# Tuning a minibinder against an Ustilago NAD(P)-binding protein

The target, an NAD(P)-binding domain-containing protein from an unclassified Ustilago, possibly a single domain of it: MSSTPLSIFVIRGHGKVALHFTRQAAARGHKIFSMIRQPEHASDLPSGPTSDSVQPVIASLEQSSVSDIASLFTKYSPNIILFSAGAGGKGGPERTKTVDEHGAIKVFDVFKLLS

The starting design, a 94-residue minibinder: PFYLYIMAKNKPVLSYNPDLPLEENIEKEKKRLDSMNEEDIEALKEVYEEFDFEEILEEVEEEVKEEENPEEDLFYLKRMKEVLKVGKEFLKKQ

Predicted structure:
């Protein structure tokens, strides 16, 4: 059993893998900052033991600069940063693939900047 | 396709890029793991101990099976599970 709850920042928090990860992590007592693009998606985020176990962070990976995303990590100081993206929307396979690919490249650039 | 990147202690500790062949993902992950110092290994252990990725991906697979055309998503989830096994096996040897 961990002696200290982790602080986790999840990029693309509304994605399928991200939602299941968030549910499991919150249930284990961790604090999750879930980055979502649309405020109305906050209601889809899982609950944890307390009302602040899962906290939405409204931001767009596509519209934010590498520096903007890195600044969020300074503000929240997470122990772990997780990005996951996958198809599943109604925009079609080609559009979803392109958006996911561009997002992944930006996350890679952010990780490179931080390391 | 499903992407997964994880950073801990300001270092990448896990990466799955579905744009690369499975064999290439596995090779890159093995190289990253082989280059880890003790601090990196501890961070990786924390990630694998605190999160049950096998359970998470199985839950996602069950959700995807309800979709009209699940085959592509299931294909990439299976490959992500194979890459996650590389890290798990590495940690058994430590």
């Amino acid at each position: 059993m961990s002696s200290t709850p982790l602080s986790i920042f999840v990029i693309r928090g509304h994605g399928k893998v991200a939602l299941h990860f968030t549910r499991q992590a919150a249930a284990r007592g961790h604090k999750i900052f879930s980055m979502i693009r649309q405020p109305e998606h906050a209601s889809d985020l899982p609950s944890g033991p307390t009302s602040d176990s899962v906290q939405p962070v409204i931001a767009s990976l596509e519209q934010s600069s590498v520096s903007d995303i890195a600044s969020l990590f300074t503000k929240y100081s997470p122990n772990i940063i997780l990005f996951s993206a996958g198809a599943g929307g109604k925009g079609g396979p080609e559009r979803t693939k392109t958006v996911d690919e561009h997002g992944a490249i930006k996350v890679f650039d952010v990780f490179k900047l931080l390391s | 396709p499903f992407y997964l990147y994880i950073m801990a202690k300001n270092k990448p500790v896990l990466s799955y890029n579905p744009d690369l062949p499975l064999e290439e993902n596995i090779e890159k992950e093995k190289k990253r793991l082989d280059s880890m110092n003790e601090e990196d290994i501890e961070a990786l252990k924390e990630v694998y101990e605190e999160f049950d990725f096998e359970e998470i991906l199985e839950e996602v697979e069950e959700e995807v099976k309800e979709e009209e055309n699940p085959e592509e998503d299931l294909f990439y989830l299976k490959r992500m599970k194979e890459v996650l096994k590389v890290g798990k096996e590495f940690l058994k040897k430590q």

The binder's first strand pairs with the target strand running from Ile81 to Ala85. Its third helix lies along the target helix bearing Lys16, Val17, His20, Phe21 and Gln24. The end of its second helix and the following loop meet target Leu6, Arg28 and His30.

All structures and binding outcomes here are computed, and none has been measured. Each round changes the best design so far, called the reference, and is compared with it.

## Round 1: Leu4Ile

Leu4Ile is predicted to be neutral for binding. In the binder's first strand, Leu4 rests against target Leu82, whereas isoleucine only grazes Val17, Phe83 and Ser84. Binder Tyr3 also loses its backbone hydrogen bond to target Ser84. Neither loss seems costly, and the starting design remains the reference.

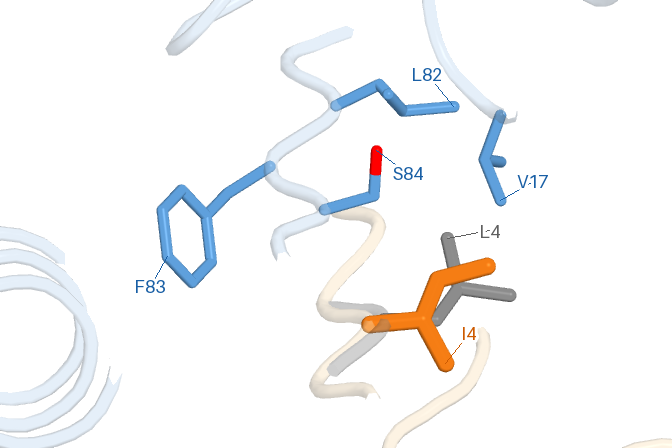
Leu4Ile near target Val17, Leu82, Phe83 and Ser84, with the old side chain gray, the new one orange and target residues blue. Dashes in these pictures mark polar contacts in a single prediction; the text goes by what most predictions agree on, which may be fewer bonds.

## Round 2: Val64Ile

Predicted affinity after Val64Ile stands level with that of the reference. Valine, in the third helix, leans on target Lys16, while the larger isoleucine only brushes it. The extra carbon apparently finds nothing to fill, so valine stays.

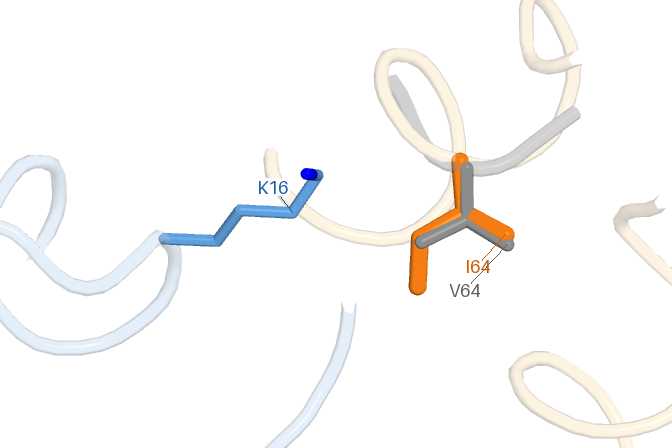
Val64Ile beside target Lys16.

## Round 3: Asp52Ser

Under Asp52Ser, computed affinity holds steady. This loop residue hydrogen-bonds to target Gln24 through its backbone, which serine does equally well. The acidic side chain appears dispensable, though the change is not kept.

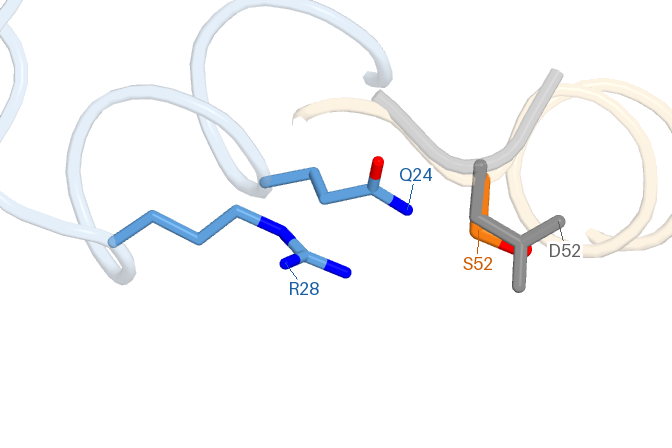
Asp52Ser near target Gln24 and Arg28.

## Round 4: Met7His/Glu50Gln/Phe53Tyr/Ile56Arg

When Met7His/Glu50Gln/Phe53Tyr/Ile56Arg is modeled, the complex is severely destabilized. No reliable binding arrangement emerges, so the new contacts are unknown.

In the reference, Met7 nestles against target Ile81, Phe111 and Leu114, Glu50 meets Leu6, Arg28 and His30, and Phe53 and Ile56 cover Phe21. Adding polar or charged groups at hydrophobic contacts is a plausible cause, but no single change can be blamed. The set is discarded.

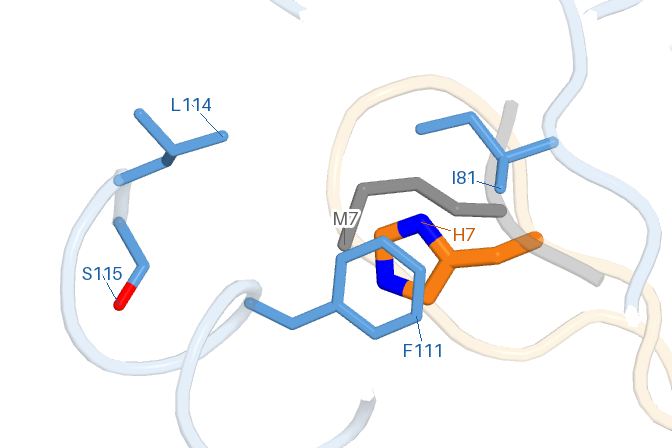
Met7His with target Ile81, Phe111, Leu114 and Ser115.

## Round 5: Phe51Tyr

In the prediction, Phe51Tyr compromises binding. From its loop, Phe51 reaches into a largely hydrophobic pocket of target Leu6, Ile8, Phe21, Ala25, His30 and Ile80. Tyrosine retains only Leu6 and Ile80.

The binder shifts, picking up contacts elsewhere, but its Tyr3 loses hydrogen bonds to target Ser84 and Ala85. The pocket probably cannot accommodate the hydroxyl, which needs both room and a polar partner. Phenylalanine stays.

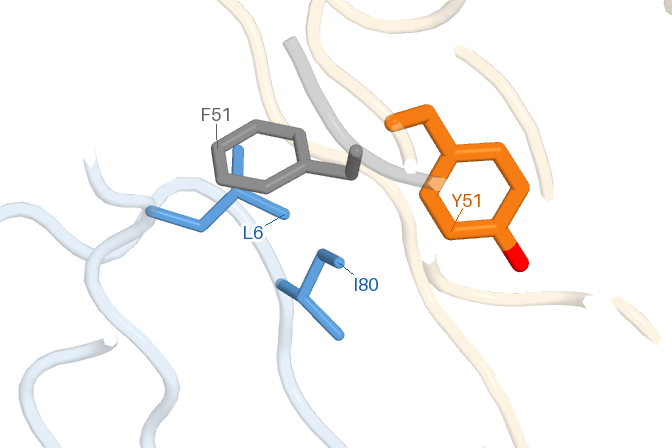
Phe51Tyr with target Leu6 and Ile80, the old binder laid onto the new pose.

## Round 6: Glu63Asp

Glu63Asp leaves expected affinity level with the reference. Both acids lie against target Lys16 from the third helix and hydrogen-bond to His20. The shorter one evidently reaches far enough, but it is not adopted.

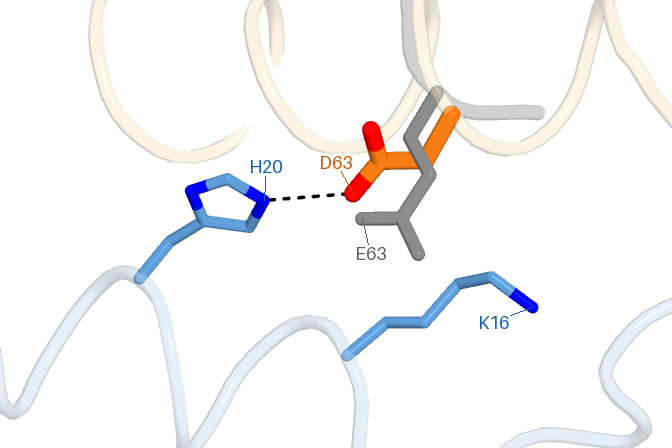
Glu63Asp beside target Lys16 and His20.

## Round 7: Tyr3Phe

Under Tyr3Phe, predicted affinity is essentially unchanged. Phenylalanine preserves the strand's backbone pairing with target Ala85 and the contacts with Asp100 and Ala104. It gives up Phe83 and the bond to Ser84, and binder Leu4 leaves target Leu82. The hydroxyl seems unnecessary here, although the reference keeps tyrosine.

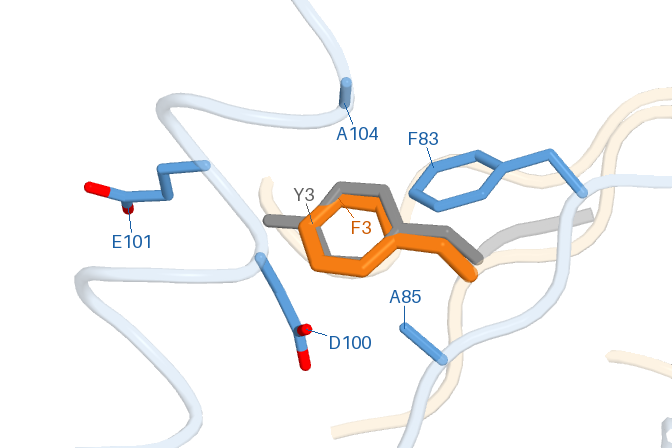
Tyr3Phe among target Phe83, Ala85, Asp100, Glu101 and Ala104.

## Round 8: Asp52Glu

With Asp52Glu, the modeled complex is unaffected in stability. Glutamate keeps the backbone bond to target Gln24 and also rests against it, while binder Glu50 gains a salt bridge to target Arg28. Added contacts need not bring an advantage, and aspartate stays.

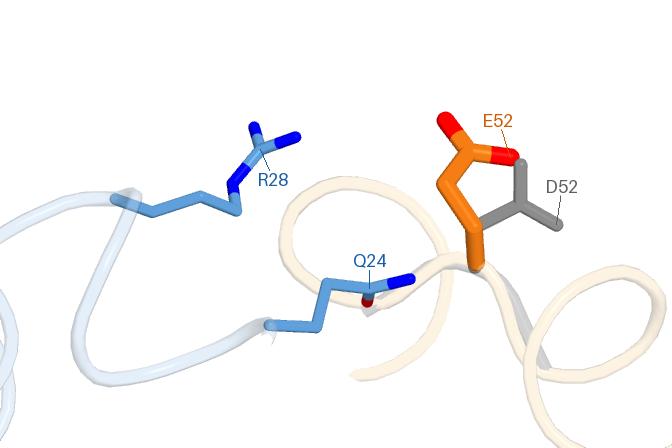
Asp52Glu near target Gln24 and Arg28.

## Round 9: Phe53His/Ile56Val/Glu63Ser/Glu67Ser

Phe53His/Ile56Val/Glu63Ser/Glu67Ser is predicted to weaken binding. Val56 still meets target His20, Phe21 and Gln24, but His53 loses phenylalanine's hold on Phe21. The serines give up the hydrogen bond from position 63 to target His20 and the salt bridge from position 67 to Lys16.

The third helix thus sheds both hydrophobic and polar contacts, and either loss could matter. None of the changes is kept.

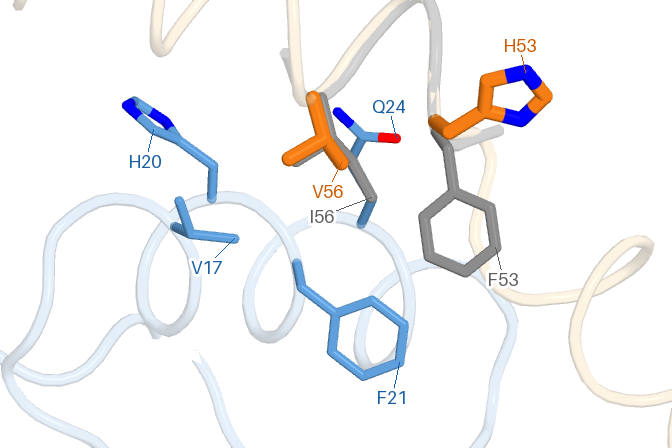
Ile56Val and Phe53His with target Val17, His20, Phe21 and Gln24.

## Round 10: Glu50Asn

Predicted affinity after Glu50Asn stands above that of the reference. At the end of the second helix, asparagine touches target Leu6 and His30 and hydrogen-bonds to His30, as glutamate does, but lacks the backbone bond to Arg28.

These contacts do not explain the gain. A shorter, uncharged amide may be cheaper to shield from water beside Leu6. This design becomes the reference.

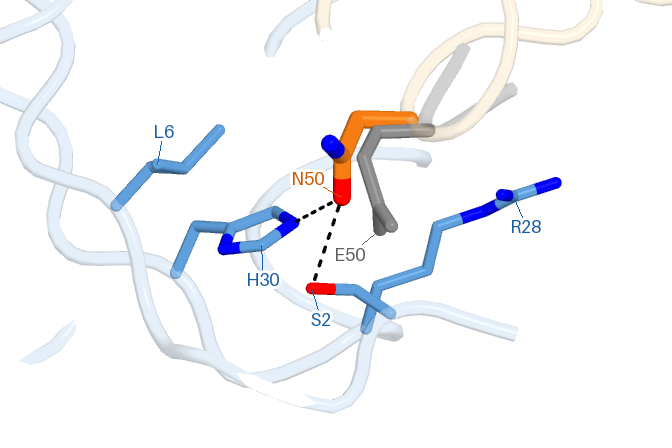
Glu50Asn with target Ser2, Leu6, Arg28 and His30.

## Round 11: Glu46Leu

Under Glu46Leu, computed affinity holds steady. Glutamate in the second helix already touches target Leu6, and leucine adds Ile80. The hydrophobic match looks sensible but brings no clear benefit alone, so the reference stands.

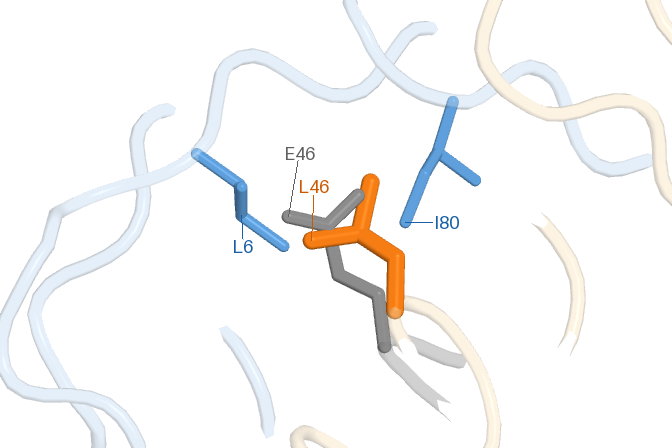
Glu46Leu beside target Leu6 and Ile80.

## Round 12: Lys9Asn/Pro12Leu/Pro21Ser/Glu46Leu

When Lys9Asn/Pro12Leu/Pro21Ser/Glu46Leu is modeled, the complex is stabilized. Lys9 only skims target Asn79, whereas Asn9 forms a backbone-to-backbone hydrogen bond with it, extending the strand pairing into a loop. In the second strand, Leu12 trades proline's faint touch on target Ser115 for contact with Phe111. Binder position 21 stays clear of the target, and position 46 still meets target Leu6.

Binder Phe53, Leu57 and Val64 also gain contacts with target Leu82, Val17 and Lys16, respectively, while Asn50 loses its bond to His30. The longer pairing is an appealing explanation, but this round cannot assign credit. All four changes enter the reference.

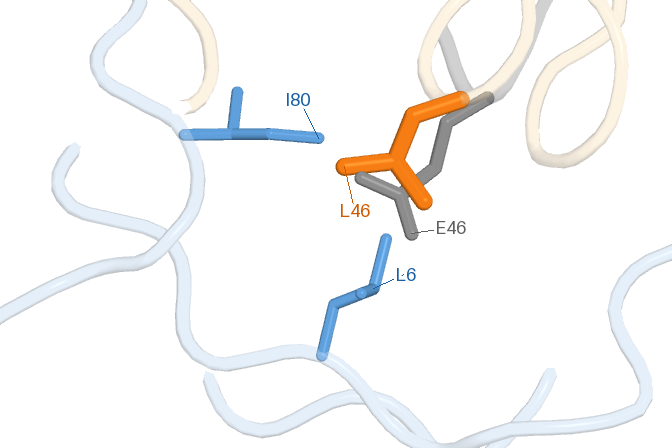
Glu46Leu with target Leu6 and Ile80.

## Round 13: Glu49Lys/Asn50Lys/Ile56Asn/Val60Met

Glu49Lys/Asn50Lys/Ile56Asn/Val60Met is predicted to compromise binding severely. Position 49 has no lasting target contact either way. Lys50 touches target Thr4 and Leu6 but loses the hydrogen bonds that Asn50 makes in this reference, to Ser2 and Arg28.

Asn56 keeps only Phe21 of isoleucine's partners, and Met60 abandons target Lys16 and Val17, meeting His20 and Phe21. New salt bridges from binder Glu55 and Glu59 to target Arg28 do not compensate. A poorer fit between the helices may be responsible, and the set is dropped.

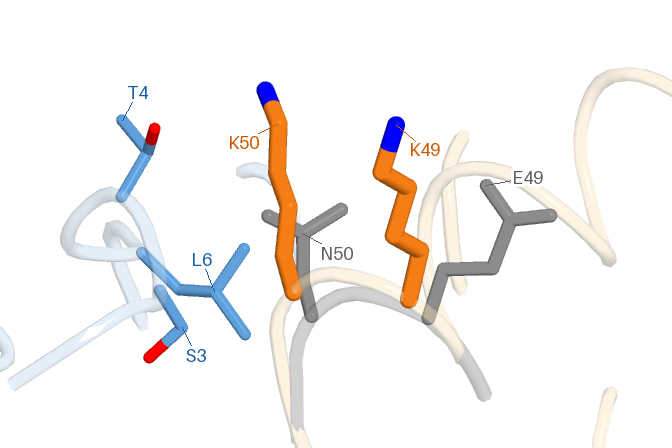
Asn50Lys and Glu49Lys near target Ser3, Thr4 and Leu6, the old binder laid onto the new pose.

## Round 14: Tyr5Leu

Expected affinity after Tyr5Leu matches that of the reference. Leucine keeps the backbone pairing and side-chain contact with target Phe83, exchanging Ala104 for Val107 and Phe111. Either side chain seems able to cover this hydrophobic surface, and tyrosine stays.

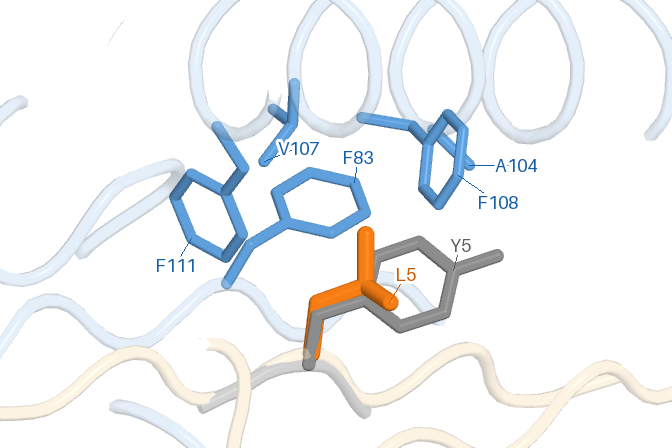
Tyr5Leu among target Phe83, Ala104, Val107, Phe108 and Phe111.

## Round 15: Ile6Pro/Ala8Val/Leu46Phe/Phe53Trp

Under Ile6Pro/Ala8Val/Leu46Phe/Phe53Trp, predicted affinity falls sharply. Pro6 retains little of isoleucine's contact with target Leu82, and binder Leu4 and Trp53 lose that residue too. Val8, like alanine, only grazes the target, while Phe46 adds Ile80.

Proline lacks an amide hydrogen and restricts the backbone, so it may distort the pairing strand. The larger side chains could also contribute. All are rejected.

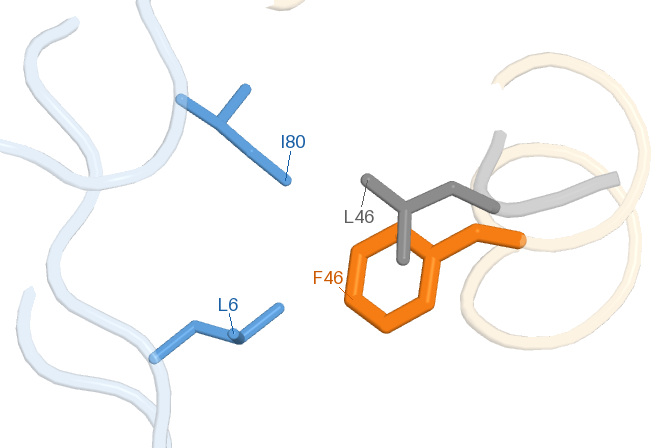
Leu46Phe with target Leu6 and Ile80, the old binder laid onto the new pose.

## Round 16: Pro1Val

With Pro1Val, the modeled complex is destabilized. At the binder's N-terminus, both residues make only glancing contact with target Ala85, Gly86 and Ala87, which leaves the loss unexplained. Proline is retained.

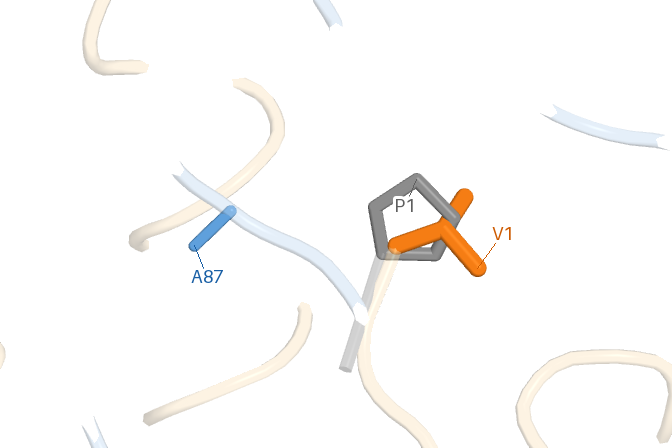
Pro1Val beside target Ala87.

## Round 17: Leu12Pro/Ser21Pro/Leu46Glu/Asn50Glu

In the prediction, Leu12Pro/Ser21Pro/Leu46Glu/Asn50Glu weakens binding. These reversions leave Asn9 as the only difference from the start. Pro12 loses target Phe111, Pro21 makes no stable contact, and Glu46 still meets Leu6. Glu50 adds a hydrogen bond to target His30, but binder Phe53 and Leu57 lose target Leu82 and Val17.

The result fits the earlier preference for Asn50 without isolating it. Asn9 alone does not sustain the predicted gains, and the reference stands.

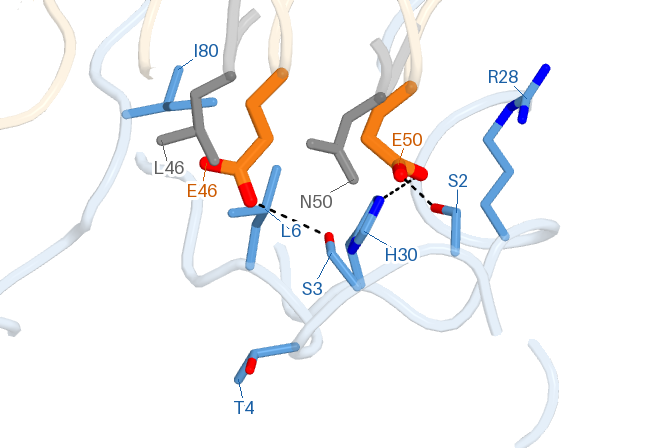
Asn50Glu and Leu46Glu near target Ser2, Thr4, Leu6, Arg28, His30 and Ile80.

## Round 18: Asn50Tyr

Predicted affinity after Asn50Tyr stands below that of the reference. Tyrosine swaps the hydrogen bond to target Ser2 for one to the Thr4 backbone and adds contact with His30. However, binder Leu46 and Phe51 lose target Leu6, and Asn9 unpairs from target Asn79. The bulky ring probably displaces its neighbors, so asparagine stays.

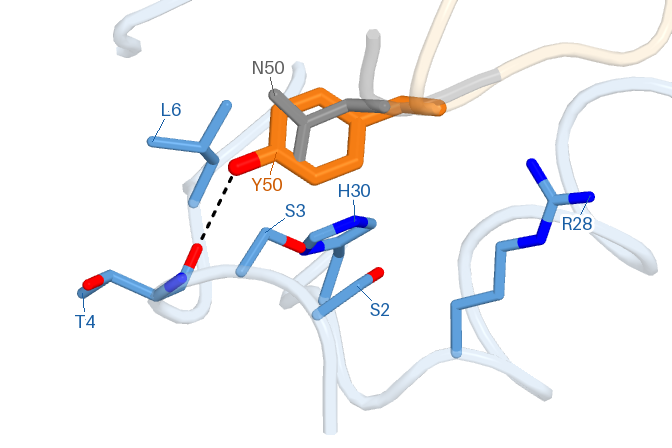
Asn50Tyr near target Ser2, Thr4, Leu6, Arg28 and His30.

## Round 19: Leu12Pro

Under Leu12Pro, computed affinity holds steady. Proline rests against target Ser115 in place of leucine's contact with Phe111, and binder Tyr5 gains Val107. Leu12 therefore seems inessential, and its reversion alone is unlikely to explain round 17. The reference keeps leucine.

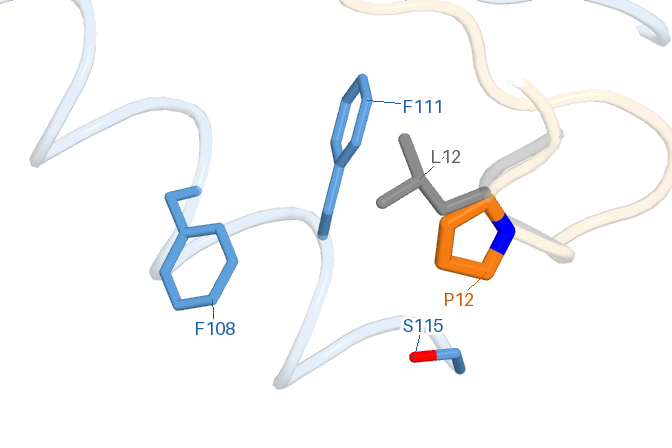
Leu12Pro with target Phe108, Phe111 and Ser115.

## The resulting design

The best design comes from round 12 and carries Lys9Asn/Pro12Leu/Pro21Ser/Glu46Leu/Glu50Asn. It is predicted to bind far better than the start, with a confidently modeled interface.

Its sequence: PFYLYIMANNKLVLSYNPDLSLEENIEKEKKRLDSMNEEDIEALKLVYENFDFEEILEEVEEEVKEEENPEEDLFYLKRMKEVLKVGKEFLKKQ

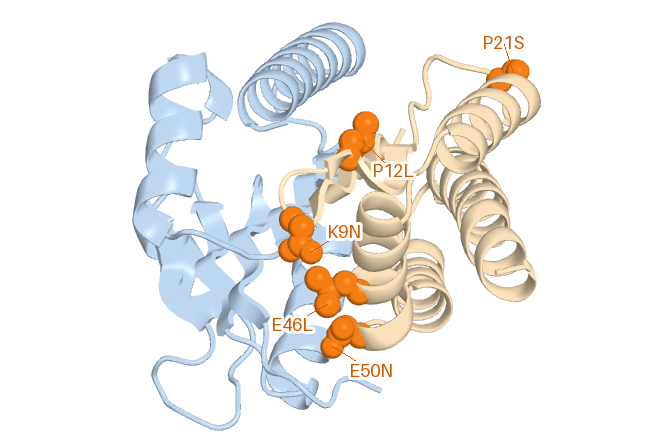
The whole final complex, with the target pale blue, the binder pale orange and side chains that differ from the start as orange spheres.

## What this target wants from a binder

The predictions favor a strand whose backbone pairs with target Ala85, Phe83 and Ile81 through binder positions 3, 5 and 7, with Asn9 continuing to Asn79. Its contacting side chains are largely hydrophobic. Position 3 accepts tyrosine or phenylalanine, position 4 leucine or isoleucine, and position 5 tyrosine or leucine. Pro1 is preferred over valine.

The clearest single-position preferences are phenylalanine at binder position 51, filling the hydrophobic pocket, and compact, neutral asparagine at 50. In the third helix, the favored design sets hydrophobic Phe53, Ile56, Leu57 and Val60 against the target surface around Val17 and Phe21, with acids at 63 and 67 near Lys16. Binder positions 12, 46, 52 and 64 tolerate the alternatives tried singly.

The predictions disfavor tyrosine at 50 or 51. They also suggest avoiding proline within the pairing strand and polar replacements at 7, 53 or 56, though that evidence comes only from combined changes. Extra contacts alone, salt bridges included, do not reliably raise predicted affinity.